Mutating a minibinder against a Solibacillus leucine-rich protein

The target is a leucine-rich protein from Solibacillus.

Target sequence: MQLAQLFPSLKRHSTYPITHNSATTIFFDSAGACWYEIAKSEITERDALMLKHFYQECSEQMDPWLLLLTQGVVPKPTNYSPIRILQYYITNGAGQLKYAIELFFMNDAYLLEAAPHTFWIILFKDYTREELEGFMAILENDFYLHGQLFIGQLLPVSEMLHHSFLTEQKIFQSIFERQHQTIYTFSESFLTLLPLHLTMPLQQYLQHTLFNSLNDEMITTITALFSHNGNMSSAAKELHIHRNTLLYRTQRYFEDTTLDLKRSDDLLLANLAALLYKLTKYPL

Starting minibinder sequence: MKLTKEELREEARKLIRENIKGSDEDKLEAGMFGLILIHFAERDEDAREEYLEIVDDLLKGRISLEEAKRRAYEVREKYAEKKGRSSRFFRRR

Predicted complex (target, then binder):
Amino acid sequence: MQLAQLFPSLKRHSTYPITHNSATTIFFDSAGACWYEIAKSEITERDALMLKHFYQECSEQMDPWLLLLTQGVVPKPTNYSPIRILQYYITNGAGQLKYAIELFFMNDAYLLEAAPHTFWIILFKDYTREELEGFMAILENDFYLHGQLFIGQLLPVSEMLHHSFLTEQKIFQSIFERQHQTIYTFSESFLTLLPLHLTMPLQQYLQHTLFNSLNDEMITTITALFSHNGNMSSAAKELHIHRNTLLYRTQRYFEDTTLDLKRSDDLLLANLAALLYKLTKYPL
Amino acid sequence: MKLTKEELREEARKLIRENIKGSDEDKLEAGMFGLILIHFAERDEDAREEYLEIVDDLLKGRISLEEAKRRAYEVREKYAEKKGRSSRFFRRR
Repeated sequence: MQLAQLFPSLKRHSTYPITHNSATTIFFDSAGACWYEIAKSEITERDALMLKHFYQECSEQMDPWLLLLTQGVVPKPTNYSPIRILQYYITNGAGQLKYAIELFFMNDAYLLEAAPHTFWIILFKDYTREELEGFMAILENDFYLHGQLFIGQLLPVSEMLHHSFLTEQKIFQSIFERQHQTIYTFSESFLTLLPLHLTMPLQQYLQHTLFNSLNDEMITTITALFSHNGNMSSAAKELHIHRNTLLYRTQRYFEDTTLDLKRSDDLLLANLAALLYKLTKYPL
Repeated sequence: MKLTKEELREEARKLIRENIKGSDEDKLEAGMFGLILIHFAERDEDAREEYLEIVDDLLKGRISLEEAKRRAYEVREKYAEKKGRSSRFFRRR
């Protein structure tokens, strides 16, 4: 059933109707990336409850930060420092989440409800991963709110920001479908997904030349070395093995592949192959 | 009588549980802010007592939520200045 059949005054907009009059109400359809303008006289209280279930009701003027994130319209005044955008998906307690965000971040963040269970948090001040983990722990343990957080990159505030944010949204959607973690960073998600965006010839090359030297033990070894920037001592400590055992594993890998895991290029390539291996052996 | 940090935490949790379904939004927000300020107190020993004083005043209703927010922001800025503003945040312009 088309919404226009229920509300004859309905106007559909591909951009927010900045000049709409006060006799209408605006609803945002995030799935359709559009706005519906409906005369208030046609909307009963029951209709309003139904519409709020499917769409986000907008104020008389569209939020300037929403315009920045979706259309690249820079808010005035235009002298902003770069911002970071968090994407938060939650299954319950949306009202409580709003309060928790506003109280935790105070004046240093701005909350947007992009869809019923999807929130965008614009950070005007930097926070460490540990601070954001603390925030998530408070939500889970004290407010009984469960969700997934994507930590974006620091983005310049410009007309091009919305292109970068769209890319971050696609990355979060892709990693969300493949993994079940509480917190995702841009760099971890980008790297995890990168092998899927190699051309088929490059994927087949990695499969044919490097997969035979991979097993669970070698994958954990490469992963630990990569996360410790190639430092043998700290990687061995994470793996709970002696440094000599780690050295033996890297020497065996070199004998099988000629990749020297002490070289940054070789370690990066080995890690990329290990990621592709995991994605092809353990699909979603 | 002053409550311990853990007694304040339990009092804040009680306010949240009693008001989580929207029966008193002011009490819900006070409980939430109380827990957040206790979290800040745990991460900054120098500021700990000042944060906990705000929690006690807020949860006992001696100050409003807006006054608690104002006092908490002042505490955070005071101790950020003493630490050169780099202790808890990325260095940004």

Every structure and every verdict on binding below comes from prediction, and none has been measured.

The first variant carries L28F, in the binder's second helix, and predicted affinity decreases. L28 has no consistent contact with the target at this stage, yet with phenylalanine there the binder can no longer be placed with confidence. No lost contact explains this, though the ring may be too bulky. The starting design remains the parent sequence.

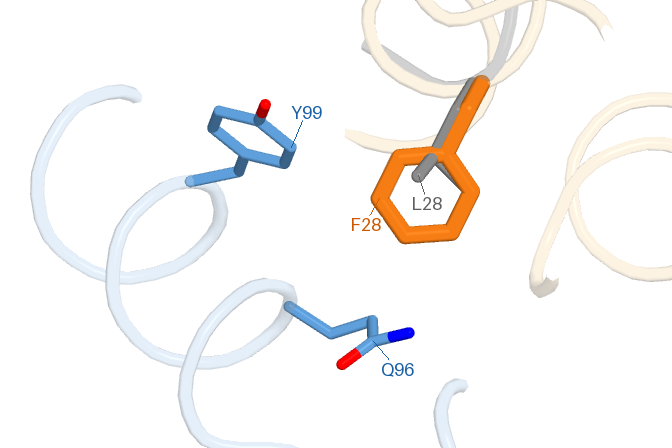
L28F overlaid on the parent's pose, with the old side chain gray, the new one orange, and target Q96 and Y99 blue. Dashes in these pictures mark polar contacts in a single prediction; a bond that most other predictions lack is treated as absent in the text.

D46E, in the third helix, is expected to help. Neither acid makes lasting contact with the target, and the only new feature puts binder E77 near the like charge of target D108, so the contacts do not explain the gain. D46E enters the parent sequence.

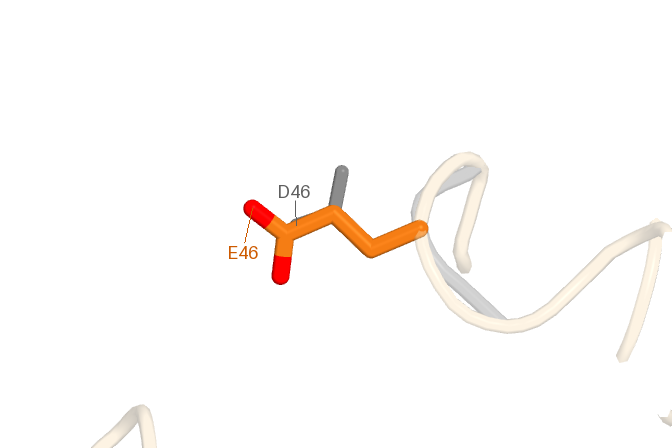
D46E, with the old binder overlaid on the new pose and no target residue near enough to draw.

With I36F, in the second helix, predicted affinity increases. Isoleucine rests against target L103, F104, I138 and F143. Phenylalanine gives up F143 but also reaches A100 and F135, suggesting that it fills this hydrophobic hollow more completely. Binder I20 and L28 now meet target F143, and binder M32 moves from target Y99 to L103. Binder E25 loses its hydrogen bond to target Y99, and binder H39 leaves target I138. I36F is carried forward.

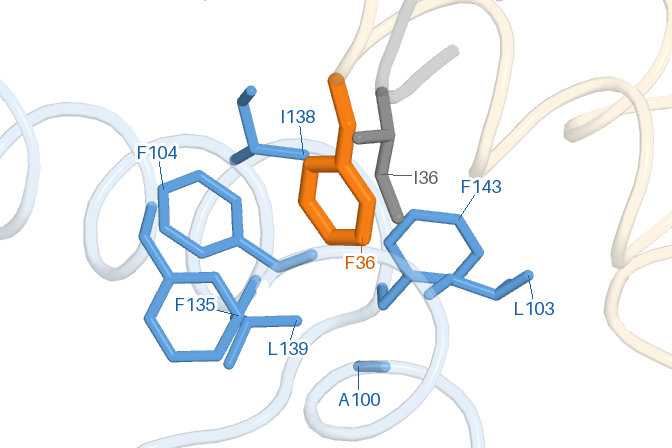
I36F among target A100, L103, F104, F135, I138 and F143.

F36H, at the same position, is a large predicted loss. Where phenylalanine sits among nonpolar target side chains, histidine yields no reliable model of the complex. Its ring is smaller and polar, and burying its nitrogens without hydrogen-bond partners is probably costly. F36 stays.

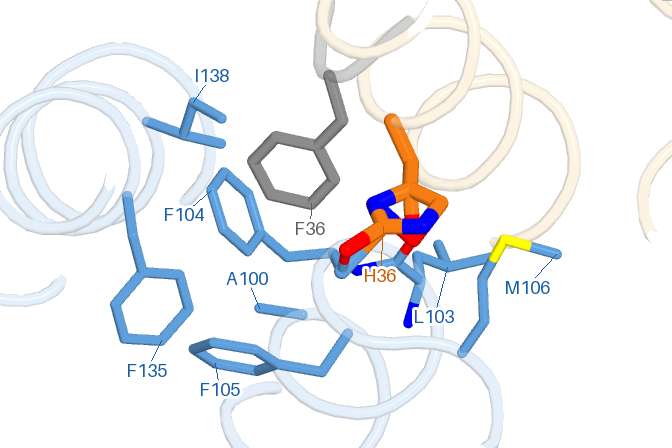
F36H with target A100, L103, F104, F135 and I138.

One helical turn along, H39R is computed to be strongly unfavorable. Binder H39 lies against target F104, E131 and G134 and hydrogen bonds to the E131 backbone. With arginine, the binding mode becomes uncertain. Glycine lets a neighboring helix approach closely, so a compact ring plausibly fits here better than a long, charged chain.

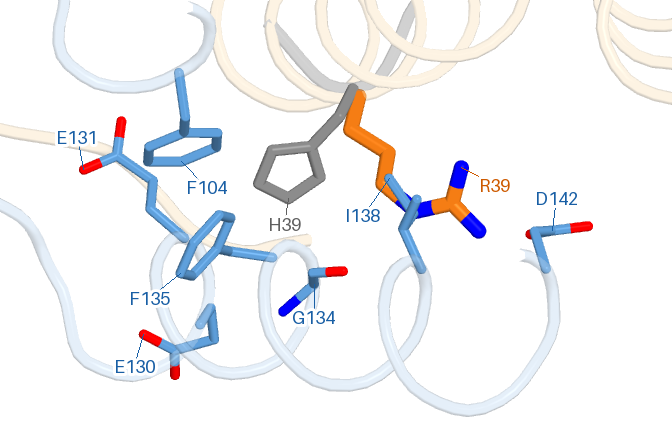
H39R overlaid on the parent's pose, near target F104, E131, G134 and I138.

The next variant pairs E29Y, in the second helix, with F90Y, in the tail, for a predicted gain. E29 touches target Y99, while Y29 spans Y99 and L103, a surface that should suit a ring better than a carboxylate. F90 leans on target P77, N79 and Y80, whereas Y90 has no regular partner. Neither mutation can be credited alone, and both join the parent sequence.

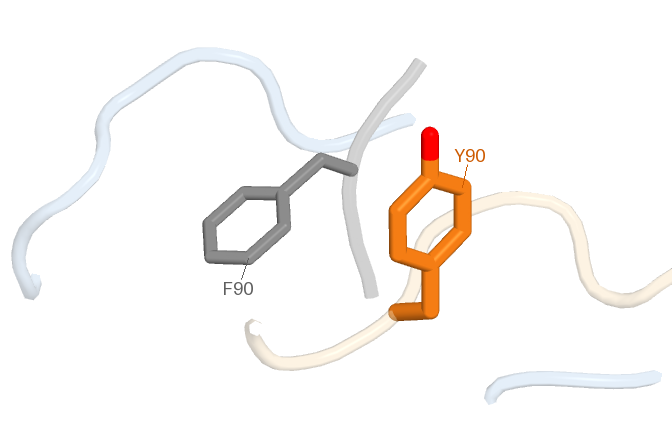
F90Y, with the old binder overlaid on the new pose and no target residue within drawing range.

M32Y, in the second helix, is expected to hurt badly. Methionine nestles between target A100, L103 and F143, and the tyrosine variant finds no convincing placement. A flexible, nonpolar chain can probably adapt to this space in a way that a rigid ring with a hydroxyl cannot. The parent keeps M32.

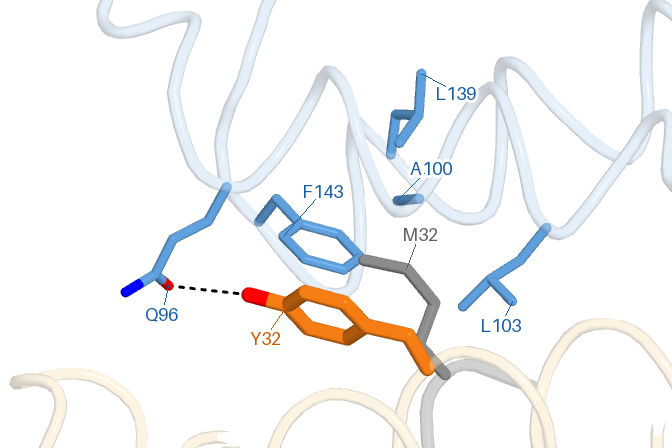
M32Y beside target Q96, A100, L103, L139 and F143.

When A72W in the fourth helix is combined with R88M in the tail, predicted affinity decreases sharply. In the parent, binder A72 touches target M106. Binder R88 forms a salt bridge with target D126 and hydrogen bonds with S81 and the backbones of P82, L123 and F124. The variant docks differently, with W72 on target L103 and M88 on target R129. Tryptophan may be too large for the original arrangement, but its effect cannot be separated from the loss of arginine.

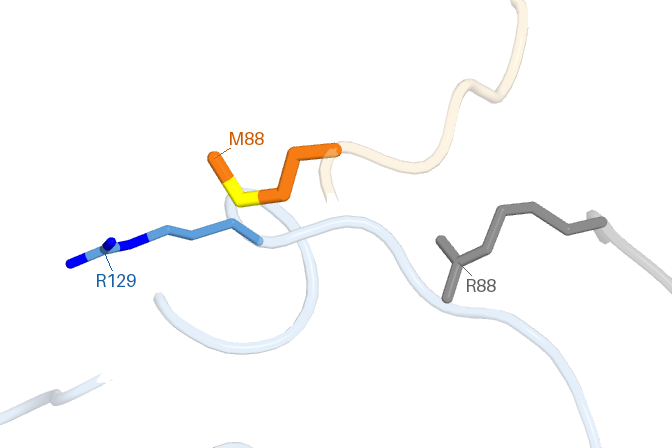
R88M near target R129, with the old binder overlaid on the new pose.

F33W in the second helix, together with R88H, brings a large predicted loss. The parent's F33 presses against target L103 and M106, while its R88 ties the tail to target S81, D126 and their neighbors. The variant's complex is too uncertain to read new contacts from. Crowding by the larger ring is one possibility, though either mutation could be responsible.

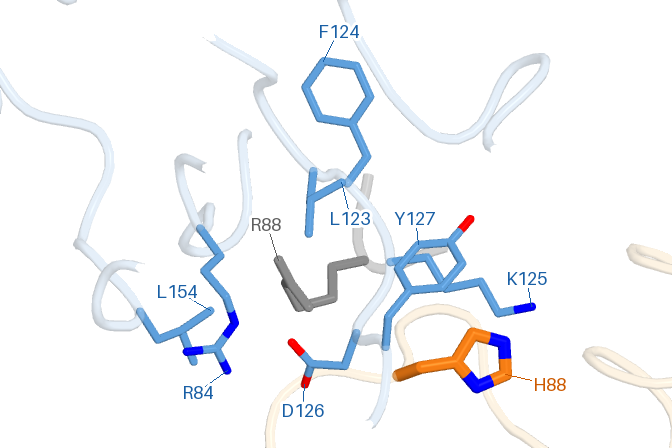
R88H overlaid on the parent's pose, near target L123, F124, K125 and D126.

F36V is computed to be highly unfavorable. Valine touches target L103, F104 and F143 but misses A100, F135 and I138, all of which phenylalanine reaches. The binder shifts: its H39 picks up target I138, but its I20 and L28 leave target F143 and its R13 no longer rests on target D142. Being hydrophobic is apparently not enough at position 36 without the size to fill the hollow.

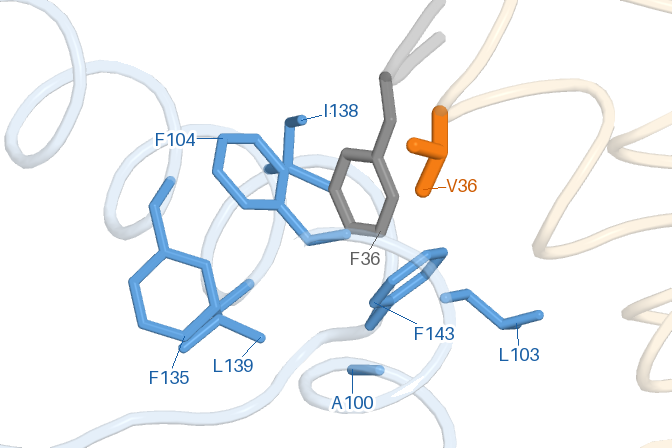
F36V among target A100, L103, F104, F135, I138 and F143.

In the tail, S87T leaves predicted affinity essentially unchanged. Serine hydrogen bonds to target D108, whereas threonine only grazes target F124 and K125. That bond seems to be worth little, as is common where water can take a partner's place. The parent retains S87.

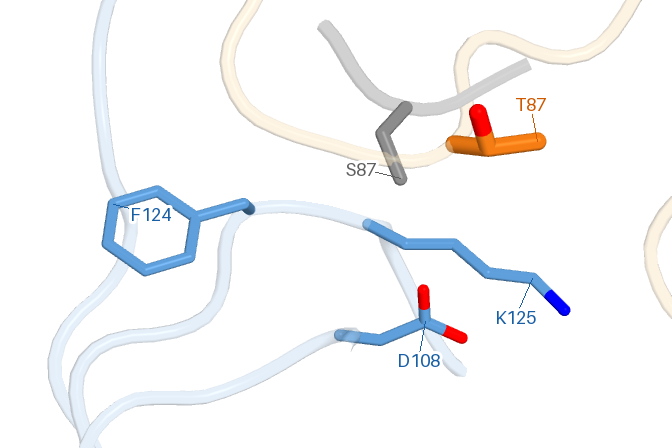
S87T with target D108, F124 and K125.

R13H in the first helix and R76K in the fourth are together expected to hurt considerably. R13 lies against target D142 and forms a salt bridge with it, while H13 offers only a hydrogen bond. K76 preserves arginine's contacts with target M106, D108 and Y127 but loses its hydrogen bonds to the backbones of F104 and F105. Binder Y73 also lets go of target D108. Arginine's broad guanidinium group, which can serve several partners at once, may matter at either site or both.

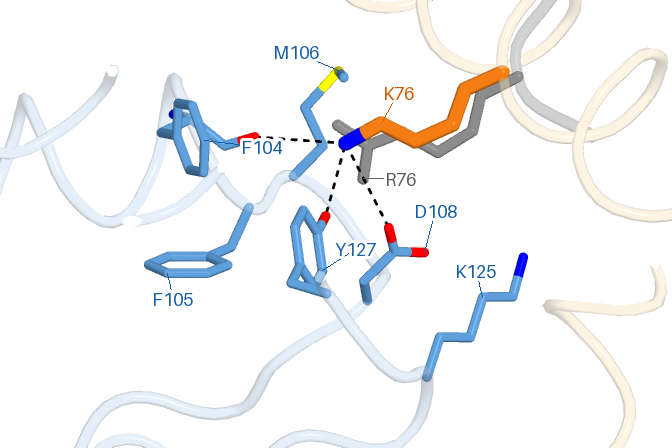
R76K with target F104, F105, M106, D108, K125 and Y127.

The tail mutations R88Y and R91M are computed to be about neutral. Y88 exchanges arginine's polar network for contact with target L154, and M91 meets target R84 and I151 where R91 had no stable partner. Binder Y73, R76 and F89 lose contacts with target D108, F105 and W65, respectively. The new packing may offset these losses, or the tail may contribute little. Neither mutation is kept.

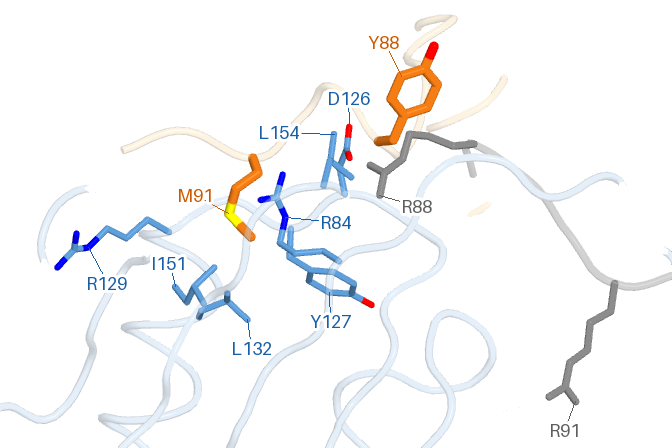
R88Y and R91M near target R84, D126, I151 and L154, with the old binder overlaid on the new pose.

Predicted affinity decreases steeply with F36L plus the tail mutation R85K. Leucine holds on to target L103, F104 and I138 but not A100 or F135. As with valine, binder I20 and L28 come away from target F143, and here binder M32 also leaves target L103. R85 merely brushes target D126 and K85 has no lasting contact, so position 36 is the likelier cause, although this variant does not isolate it.

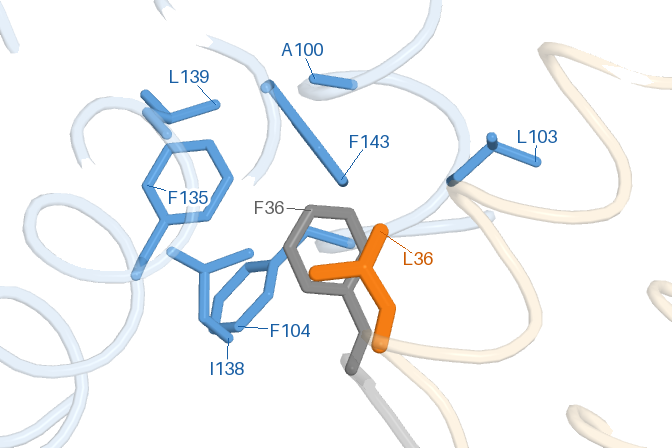
F36L among target A100, L103, F104, F135, I138 and F143.

R88F alone gives no clear predicted gain or loss. Phenylalanine settles against target S81 and F124 without arginine's hydrogen bonds or its salt bridge to target D126, and binder Y73 loses its packing against target D108. That elaborate network therefore looks replaceable. This casts suspicion on A72W and F33W in the earlier pairs, though neither was tested alone. R88 remains in the parent.

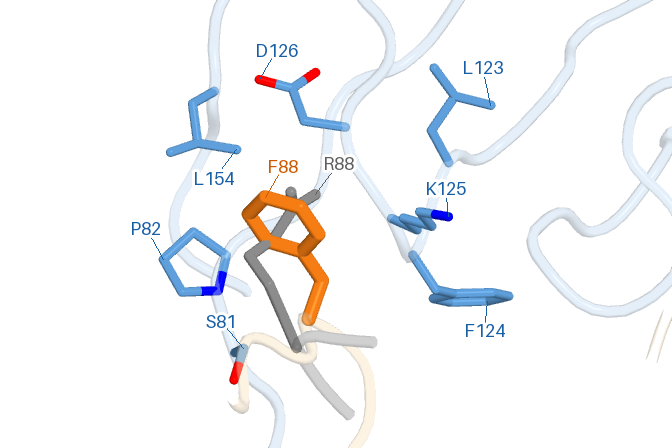
R88F with target S81, P82, L123, F124 and D126.

Combining Y29F and F36Y, both in the second helix, is computed to be strongly unfavorable. In the parent, Y29 covers target Y99 and L103 and F36 occupies the hydrophobic hollow, but the variant has no dependable docked structure. Burying a hydroxyl at position 36 is a plausible cause, consistent with the histidine result, yet removing the hydroxyl at position 29 may also contribute.

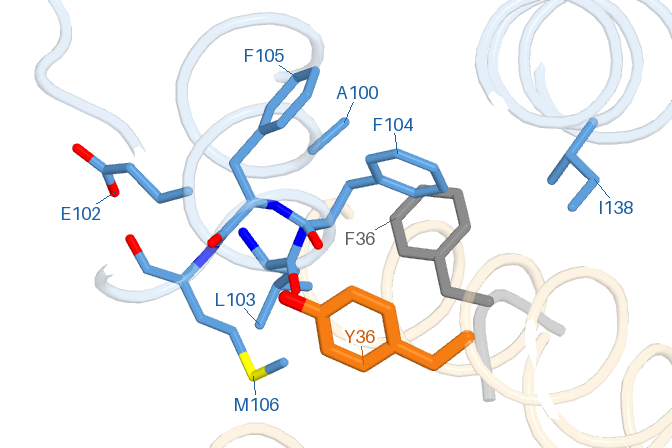
F36Y overlaid on the parent's pose, near target A100, L103, F104 and I138.

The best design overall carries D46E, I36F, E29Y and F90Y. It represents a large predicted gain over the start, and its interface is modelled with confidence.

Final sequence: MKLTKEELREEARKLIRENIKGSDEDKLYAGMFGLFLIHFAERDEEAREEYLEIVDDLLKGRISLEEAKRRAYEVREKYAEKKGRSSRFYRRR

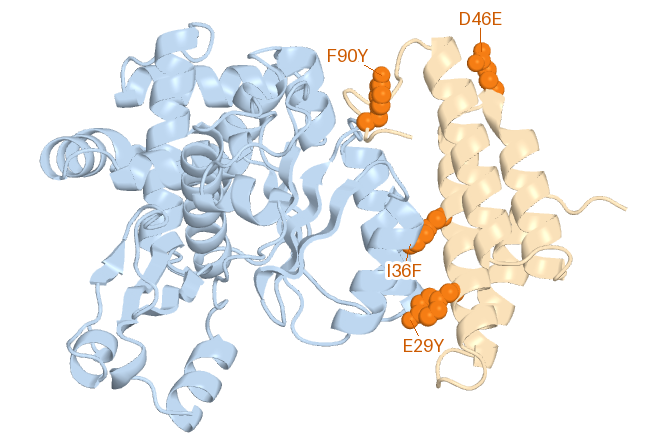
The final complex, with the target pale blue, the binder pale orange, and side chains that differ from the start as orange spheres.

The predictions favor a binder whose second helix covers the hydrophobic surface formed by target A100, L103, F104, F135, I138 and F143. Binder position 36 prefers phenylalanine, which is large, flat and nonpolar. Isoleucine does less well, and valine and histidine do far worse, as do the paired variants containing leucine or tyrosine. Around it, the models favor flexible methionine at 32, compact histidine at 39 and leucine at 28, and the bulkier replacement tried at each is expected to hurt. Tyrosine at 29 extends the nonpolar contact, though its benefit is seen only alongside F90Y.

At the rim, paired variants support keeping binder R13 against target D142 and binder R76 against target D108 and the nearby backbone, and avoiding tryptophan at binder positions 33 and 72. Glutamate at 46 is favored for no visible reason. Tail positions 87, 88 and 91 accept some quite different side chains, so the predictions favor protecting the fit of the hydrophobic center over preserving the tail's polar contacts.